# A nanobody against a Pseudomonas DUF3077 protein

## The starting design

The target was a DUF3077 domain-containing protein from Pseudomonas, possibly a single domain of it, and the binder was a 119-residue nanobody.

Target: MNNDSPFIATVALEYPAPPAVQTILDSLGQVERGALAKRLNYLAKGHGDNSADFDWGVCVGYADMLFLTGRIDSYKQEALAKHAKELRSSR

Starting nanobody: EVQLLESGGGLVQPGGSLRLSCAASGRTFSILAMAWFRQAPGKERELVSEINVVGNTIYADSVKGRFTISRDNSKNTLYLQMNSLKPEDTAVYYCNAAIRVGTGFEHYWGQGTLVTVSS

The two are predicted to dock like this:
């Protein structure tokens, strides 16, 4: 049986993040936390053939979905988007 | 630009109720995420509650079950119903609007309305 969920749930953030972003990660369940951490890691360091804009867009999309579904407030949405933009600018 | 004007603050005894209103103008109200923040003397401004563009709400743990945020898009008005008020709810309450613009954000603040809960 394919068990991709345990793999994603073990992914930890590899790069420093502002306190607001760490608070978002701490508020998520294991799978969601791992998924977000993975995408932030990809944005920071690169992944395969992904452009920096692709990785950035994925992170912003996660921030928007978390906001729309009521998981984070607009302040946390903005903090995550700002961090993603900062990571994009460094790459 | 968005203009926000709070009203409904005042002095109330512990256990009492107040209803705050925030009138908004200047942009289409339905596309704004609306929030109440509060700031007690000597403390940082804190989120009390937010209602987003699709009606999902978030509450600070300290007010859950006692406060209810709502919006009336036809009247361009945000509300906060505050029940079972406690002295620790004493603060200036601020209306806030946020809108995502491209990859950035715009924020607007009202001037605040004072709520005092005192025996």
């Amino acid at each position: 049986m394919n068990n991709d969920s345990p793999f994603i749930a073990t992914v930890a953030l590899e790069y420093p993040a502002p306190p607001a972003v760490q608070t978002i990660l701490d508020s998520l369940g294991q799978v969601e936390r791992g998924a977000l951490a993975k995408r932030l890691n990809y944005l920071a360091k690169g992944h395969g053939d992904n452009s920096a804009d692709f990785d950035w867009g994925v992170c912003v999309g996660y921030a928007d979905m978390l906001f729309l579904t009521g998981r984070i407030d607009s302040y946390k949405q903005e903090a995550l988007a700002k961090h993603a933009k900062e990571l994009r600018s460094s790459r | 630009e968005v203009q926000l004007l709070e009203s409904g603050g005042g002095l109330v005894q512990p256990g009492g109720s107040l209803r705050l209103s925030c009138a908004a103008s200047g942009r289409t109200f339905s596309i704004l995420a609306m929030a109440w923040f509060r700031q007690a003397p000597g403390k940082e401004r804190e989120l009390v509650s937010e209602i987003n563009v699709v009606g999902n709400t978030i509450y600070a743990d300290s007010v859950k079950g006692r406060f209810t945020i709502s919006r009336d898009n036809s009247k361009n008005t945000l509300y906060l119903q505050m029940n079972s008020l406690k002295p620790e709810d004493t603060a200036v309450y601020y209306c806030n609007a946020a809108i995502r613009v491209g990859t950035g954000f715009e924020h607007y603040w009202g001037q605040g309305t004072l709520v005092t809960v005192s025996s």

Residues are numbered sequentially along each chain, without an antibody numbering scheme. All structures and changes in binding were computed, and none was measured in a laboratory.

The nanobody sat across two target helices and the G70–D73 loop joining them. A33 of CDR1 lay against target F67. In CDR2, N52 hydrogen-bonded to the backbone of target F67 and L68, N56 to that of L68, and E50 to S74, while I58 covered the loop and framework L47 met D73. In CDR3, R100 formed a salt bridge with target D64, T103 touched W56, F105 rested on Q77, E78 and A81, and H107 hydrogen-bonded to E78.

Each mutant was built on and compared with the incumbent, the best design up to that point.

## The contacts around target D64 and F67

I58H/R100K/T103Y had far lower predicted affinity and no dependable docked pose. It put a polar ring against the target loop, shortened the side chain reaching D64 and added bulk beside target W56. Any of these could have been responsible.

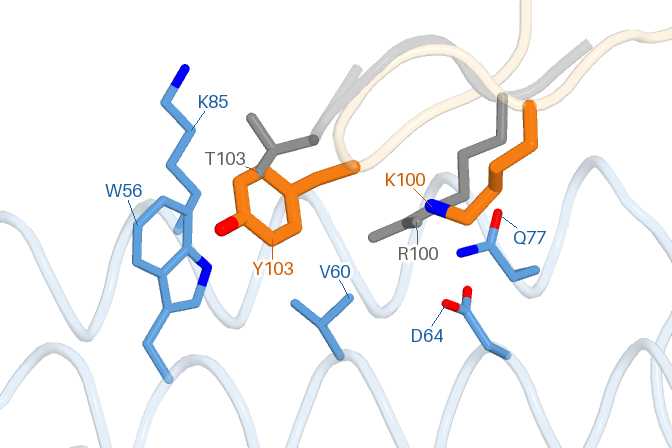
T103Y and R100K near target W56, V60 and D64, with old side chains gray, new ones orange and target residues blue. Each close-up shows one of several predicted models, with close polar atoms joined by dashes; the text follows the consensus of the predictions, so the two can differ.

With A33V/E50S/F105V, predicted affinity also fell steeply, and the binder's placement became uncertain. Valine might have crowded target F67, serine was probably too short for glutamate's hydrogen bonds to S74, and the ring lying along Q77 and E78 was gone. Their effects could not be separated.

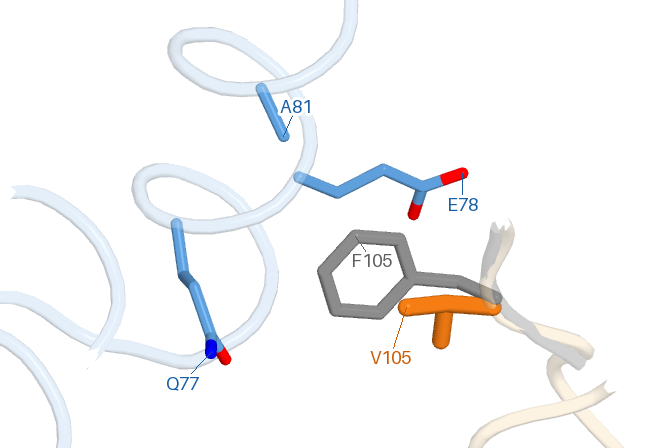
F105V, laid onto the earlier pose, with target Q77, E78 and A81.

R100Y alone made predicted affinity much lower, leaving no reliable complex. Tyrosine cannot form arginine's salt bridge with target D64, which suggested that this charge pair helped anchor CDR3.

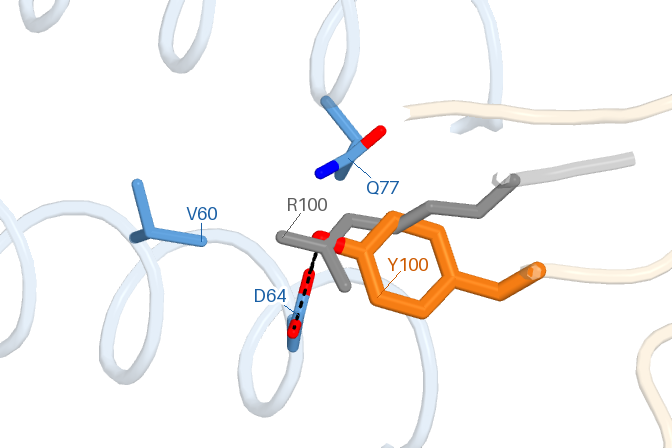
R100Y with target V60, D64 and Q77.

N52Y/I58L/R100E brought another large drop in predicted affinity, without a settled pose. Glutamate would face the like-charged target D64, a plausible cause. However, the mutant also removed the amide bonded to the F67 and L68 backbone and reshaped the loop contact.

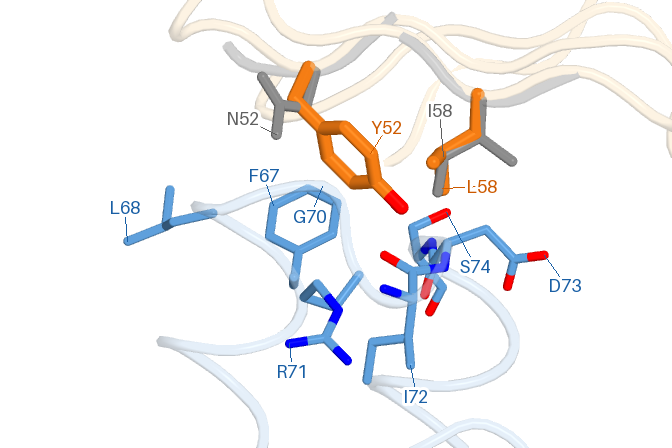
N52Y and I58L, laid onto the earlier pose, with target F67, L68 and G70–S74.

For A33F, predicted affinity was far lower and docking was unresolved. Alanine's methyl group already reached target F67, so there was probably no room for a ring.

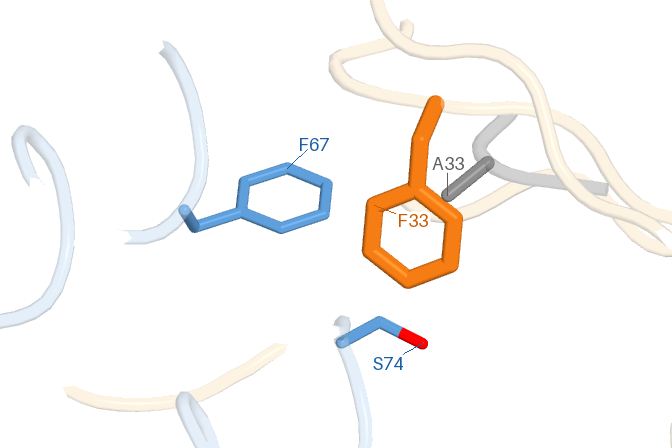
A33F with target F67 and S74.

## The target loop and its flanking helices

N56Y gave higher predicted affinity and became the incumbent. The binder traded a hydrogen bond to the target L68 backbone for contact with T69 and G70. Glycine leaves the main chain exposed, and a flat ring may have covered it well enough to repay the lost bond.

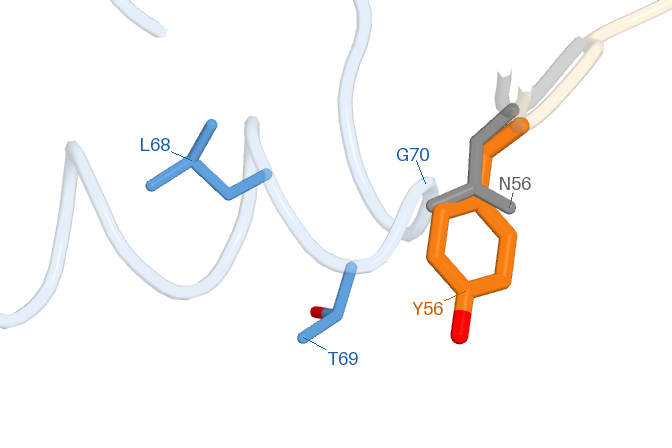
N56Y with target L68, T69 and G70.

Predicted affinity went down with F105Y. In the incumbent's model, F105 now nestled among target F67, S74 and Q77. Tyrosine hydrogen-bonded to Q77 and touched E78 but lost F67 and S74, suggesting that its hydroxyl drew the ring out of a more favorable seat.

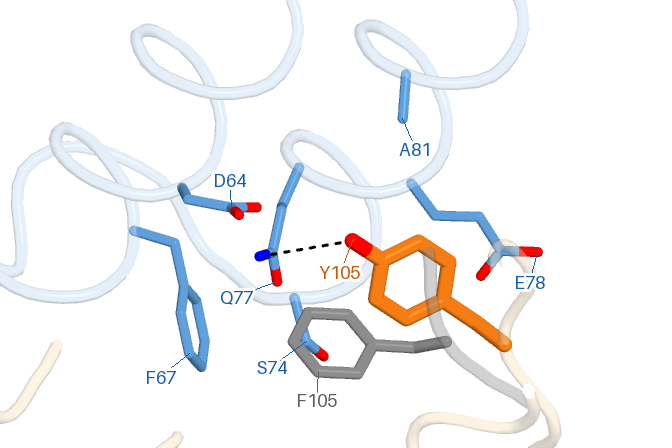
F105Y with target F67, S74, Q77 and E78.

N52V/I58M/F105N lowered predicted affinity sharply and yielded no trustworthy pose. Valine could not make N52's side-chain hydrogen bonds, methionine put a more flexible chain on the target loop, and asparagine removed the ring beside F67. No single edit could be blamed.

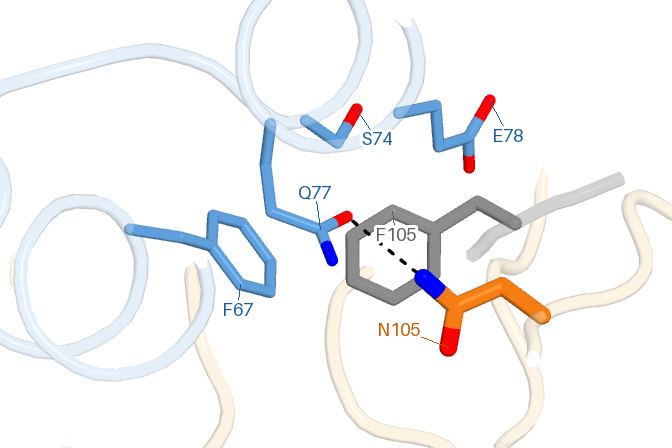
F105N with target F67, S74, Q77 and E78.

N52G/Y56N/I58F likewise had much lower predicted affinity, with no clear binding position. Asparagine at binder position 56 had docked in the starting design, so suspicion fell mainly on losing the N52 amide or forcing a ring against target G70, I72 and D73.

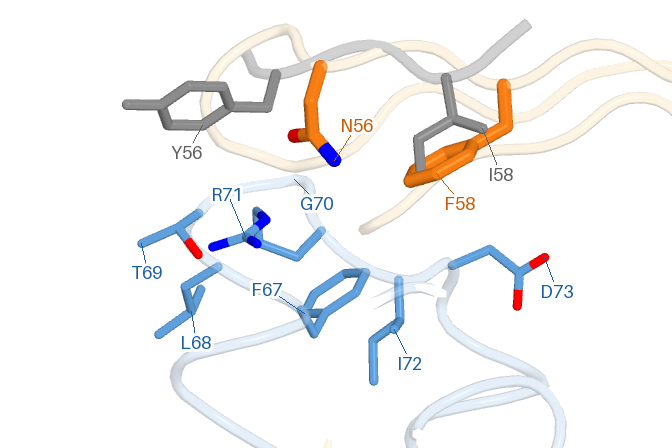
I58F and Y56N with target F67–D73.

F105K cut predicted affinity heavily, and the complex could not be placed with confidence. Although target E78 offered an opposite charge nearby, a flexible, charged chain was apparently a poor substitute for a nonpolar ring against F67.

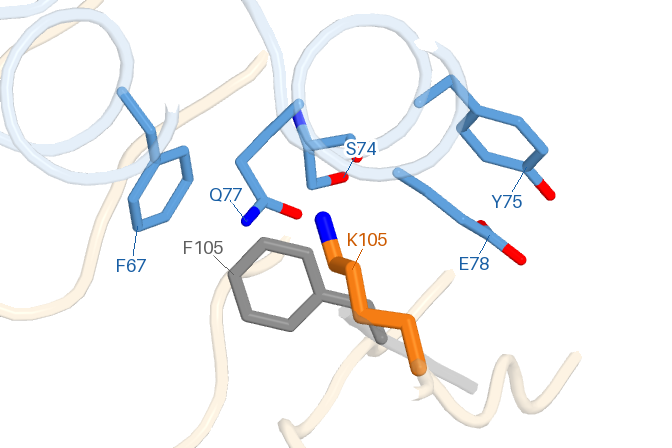
F105K, laid onto the earlier pose, with target F67, S74, Q77 and E78.

## CDR3 and its neighbors from target W56 to K85

T103S/F105N/H107Y came out lower in predicted affinity. T103 had contacted target W56 and V60 and made a backbone hydrogen bond to Q77, whereas serine only grazed W56, A81 and K85. N105 left F67 and hydrogen-bonded to S74 and E78. Y107 kept histidine's contacts with Y75 and E78 and added a bond to the S74 backbone, while binder R100 gained contact with Q77. The new polar bonds seemingly did not compensate for the lost packing.

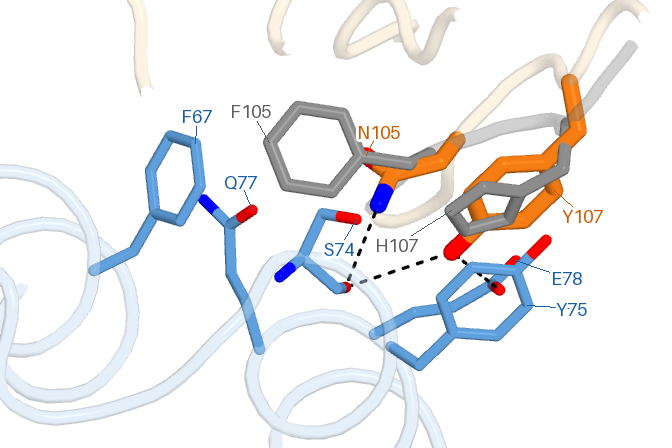
H107Y and F105N with target F67, S74, Y75, Q77 and E78.

For N52L/Y56F/A98I, predicted affinity was far lower and no convincing pose emerged. Leucine resembles asparagine in size but cannot hydrogen-bond through its side chain. The mutant also removed a hydroxyl by the target loop and enlarged a residue that had just reached S74, so the cause remained open.

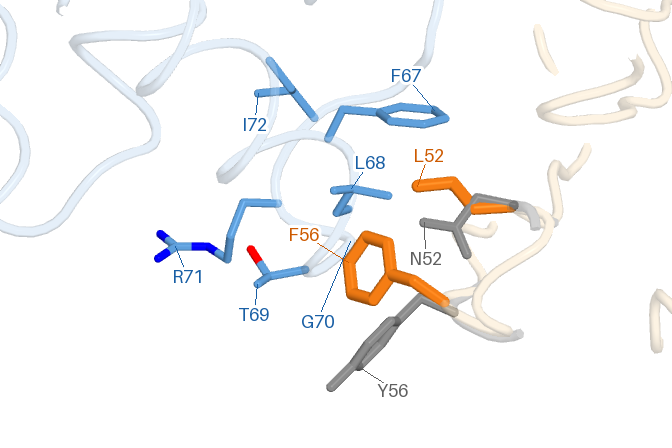
N52L and Y56F, laid onto the earlier pose, with target F67–I72.

A98L/F105Y/H107I produced a steep loss of predicted affinity, with the docking in doubt. F105Y alone had cost less, implicating the other edits or the combination. Leucine may have crowded target S74, and isoleucine could not keep histidine's hydrogen bond to E78.

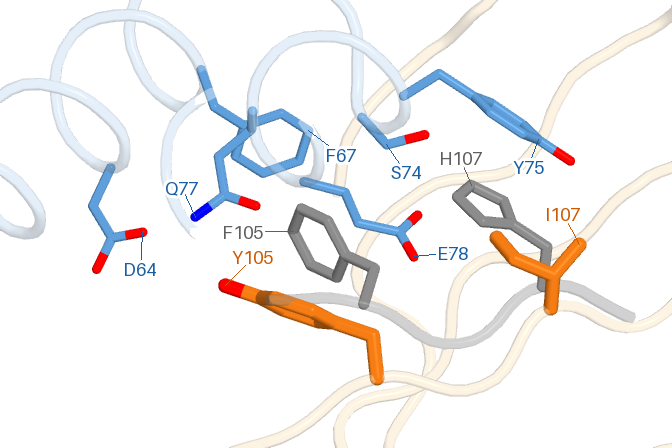
F105Y and H107I, laid onto the earlier pose, with target F67, S74, Y75 and E78.

T103W left predicted affinity essentially unchanged, and the incumbent stayed. Tryptophan kept threonine's contacts with target W56 and V60 and its backbone bond to Q77, while framework W109 picked up target Y75. The site evidently had room for bulk without rewarding it.

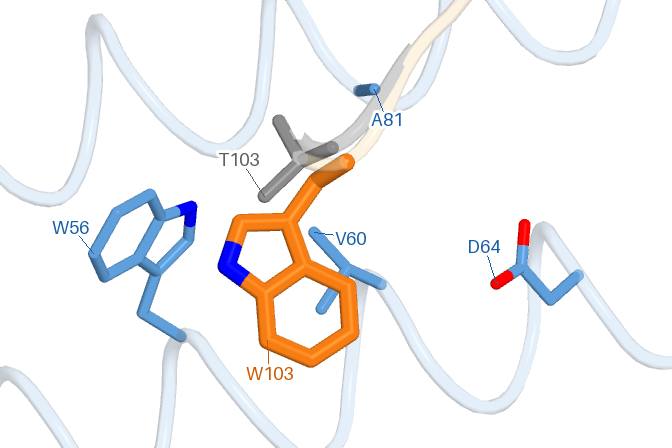
T103W with target W56, V60, D64 and A81.

Under A33G/Y56K/F105W, predicted affinity dropped a long way and the pose was undefined. Glycine removed the methyl touching target F67, lysine replaced the ring over T69 and G70, and tryptophan may have overfilled phenylalanine's seat. Their shares were unknown.

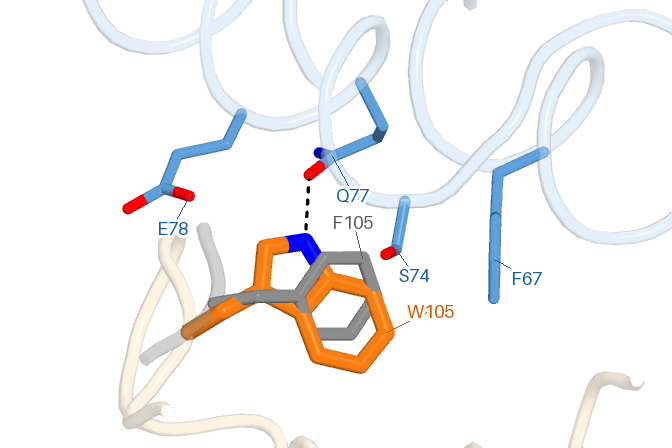
F105W with target F67, S74, Q77 and E78.

G104D lowered predicted affinity. Glycine had only brushed target Q77, whereas aspartate formed a salt bridge with K85. The contacts did not explain the loss, though CDR3 may have needed glycine's backbone freedom.

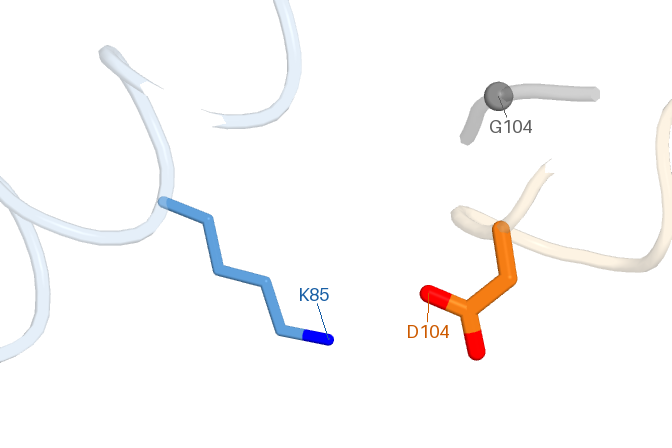
G104D with target K85, the old binder laid onto the new pose.

## CDR2 beside target L68

With V54L, predicted affinity rose, and this mutant took over as incumbent, keeping N56Y. Valine had scarcely reached target L68, but the longer leucine settled against it, probably burying more nonpolar surface at the end of the helix.

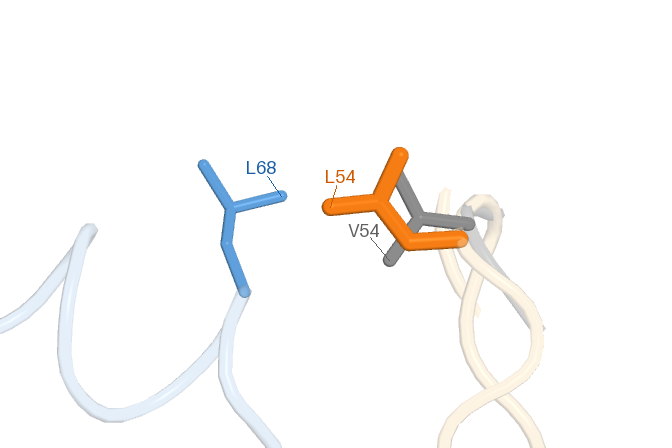
V54L with target L68.

V53L/Y56N/I99V had higher predicted affinity and replaced the incumbent, with L54 retained. L53 turned a marginal contact with target L68 into a close one. The restored N56 gave up G70, kept T69 and regained its bond to the L68 backbone, while neither residue at binder position 99 touched the target consistently. Better coverage of L68 was a plausible explanation, but no edit was isolated.

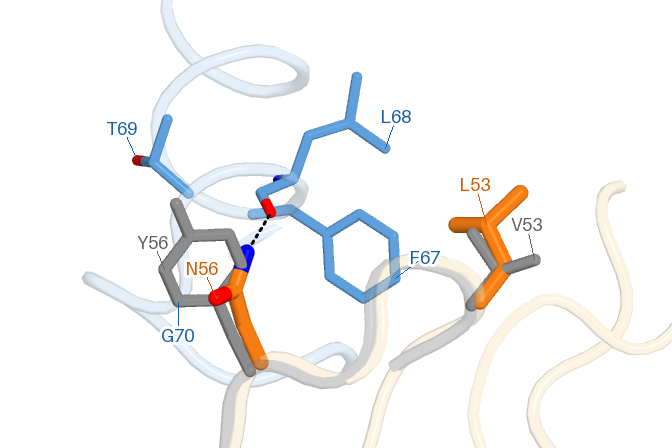
Y56N and V53L with target F67, L68, T69 and G70.

N56D made predicted affinity far lower. Aspartate still touched target T69 but lost the hydrogen bond to the L68 backbone. Since tyrosine had been tolerated without that bond, the likelier problem was a negative charge close to the helix's terminal carbonyl oxygens.

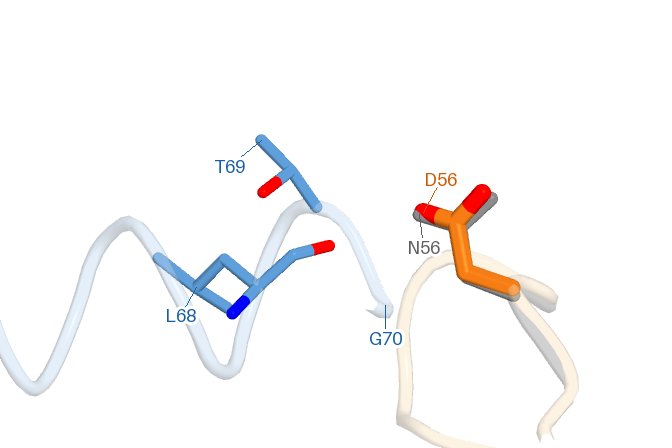
N56D with target L68, T69 and G70.

## The resulting complex

The best design overall carried V53L/V54L/I99V relative to the start, with position 56 back at asparagine. Its predicted affinity was far higher than the starting design's, and its interface was modelled with confidence. It also showed binder L32 against target F67, and F37, N96 and W109 around target Y75.

Final nanobody: EVQLLESGGGLVQPGGSLRLSCAASGRTFSILAMAWFRQAPGKERELVSEINLLGNTIYADSVKGRFTISRDNSKNTLYLQMNSLKPEDTAVYYCNAAVRVGTGFEHYWGQGTLVTVSS

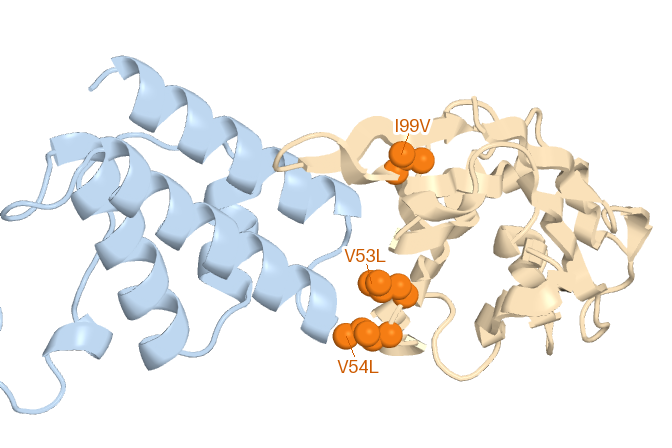
The final complex, with the target pale blue, the binder pale orange and side chains that differ from the start as orange spheres.

## What this target wants from a binder

The predictions favored nonpolar cover for target F67 and L68, held in place by well-positioned polar groups. At F67, that meant a small residue at binder position 33 and phenylalanine at 105. At L68, it meant leucine at 54 and probably at 53. Target D64 favored arginine at binder position 100, and W56 and V60 accepted threonine or tryptophan at 103. Binder position 56 suited a neutral residue, either asparagine bonding to the target backbone or tyrosine lying over the loop.

Binder E50, N52, I58 and H107 looked worth keeping for their contacts with the target backbone, loop, S74 and E78, although they were only ever changed alongside other edits.

The predictions argued against a bulky ring at binder position 33, tyrosine at 100, tyrosine or lysine at 105, and aspartate at 56 or 104. A new hydrogen bond or salt bridge did not ensure higher predicted affinity, particularly when nonpolar packing was lost with it.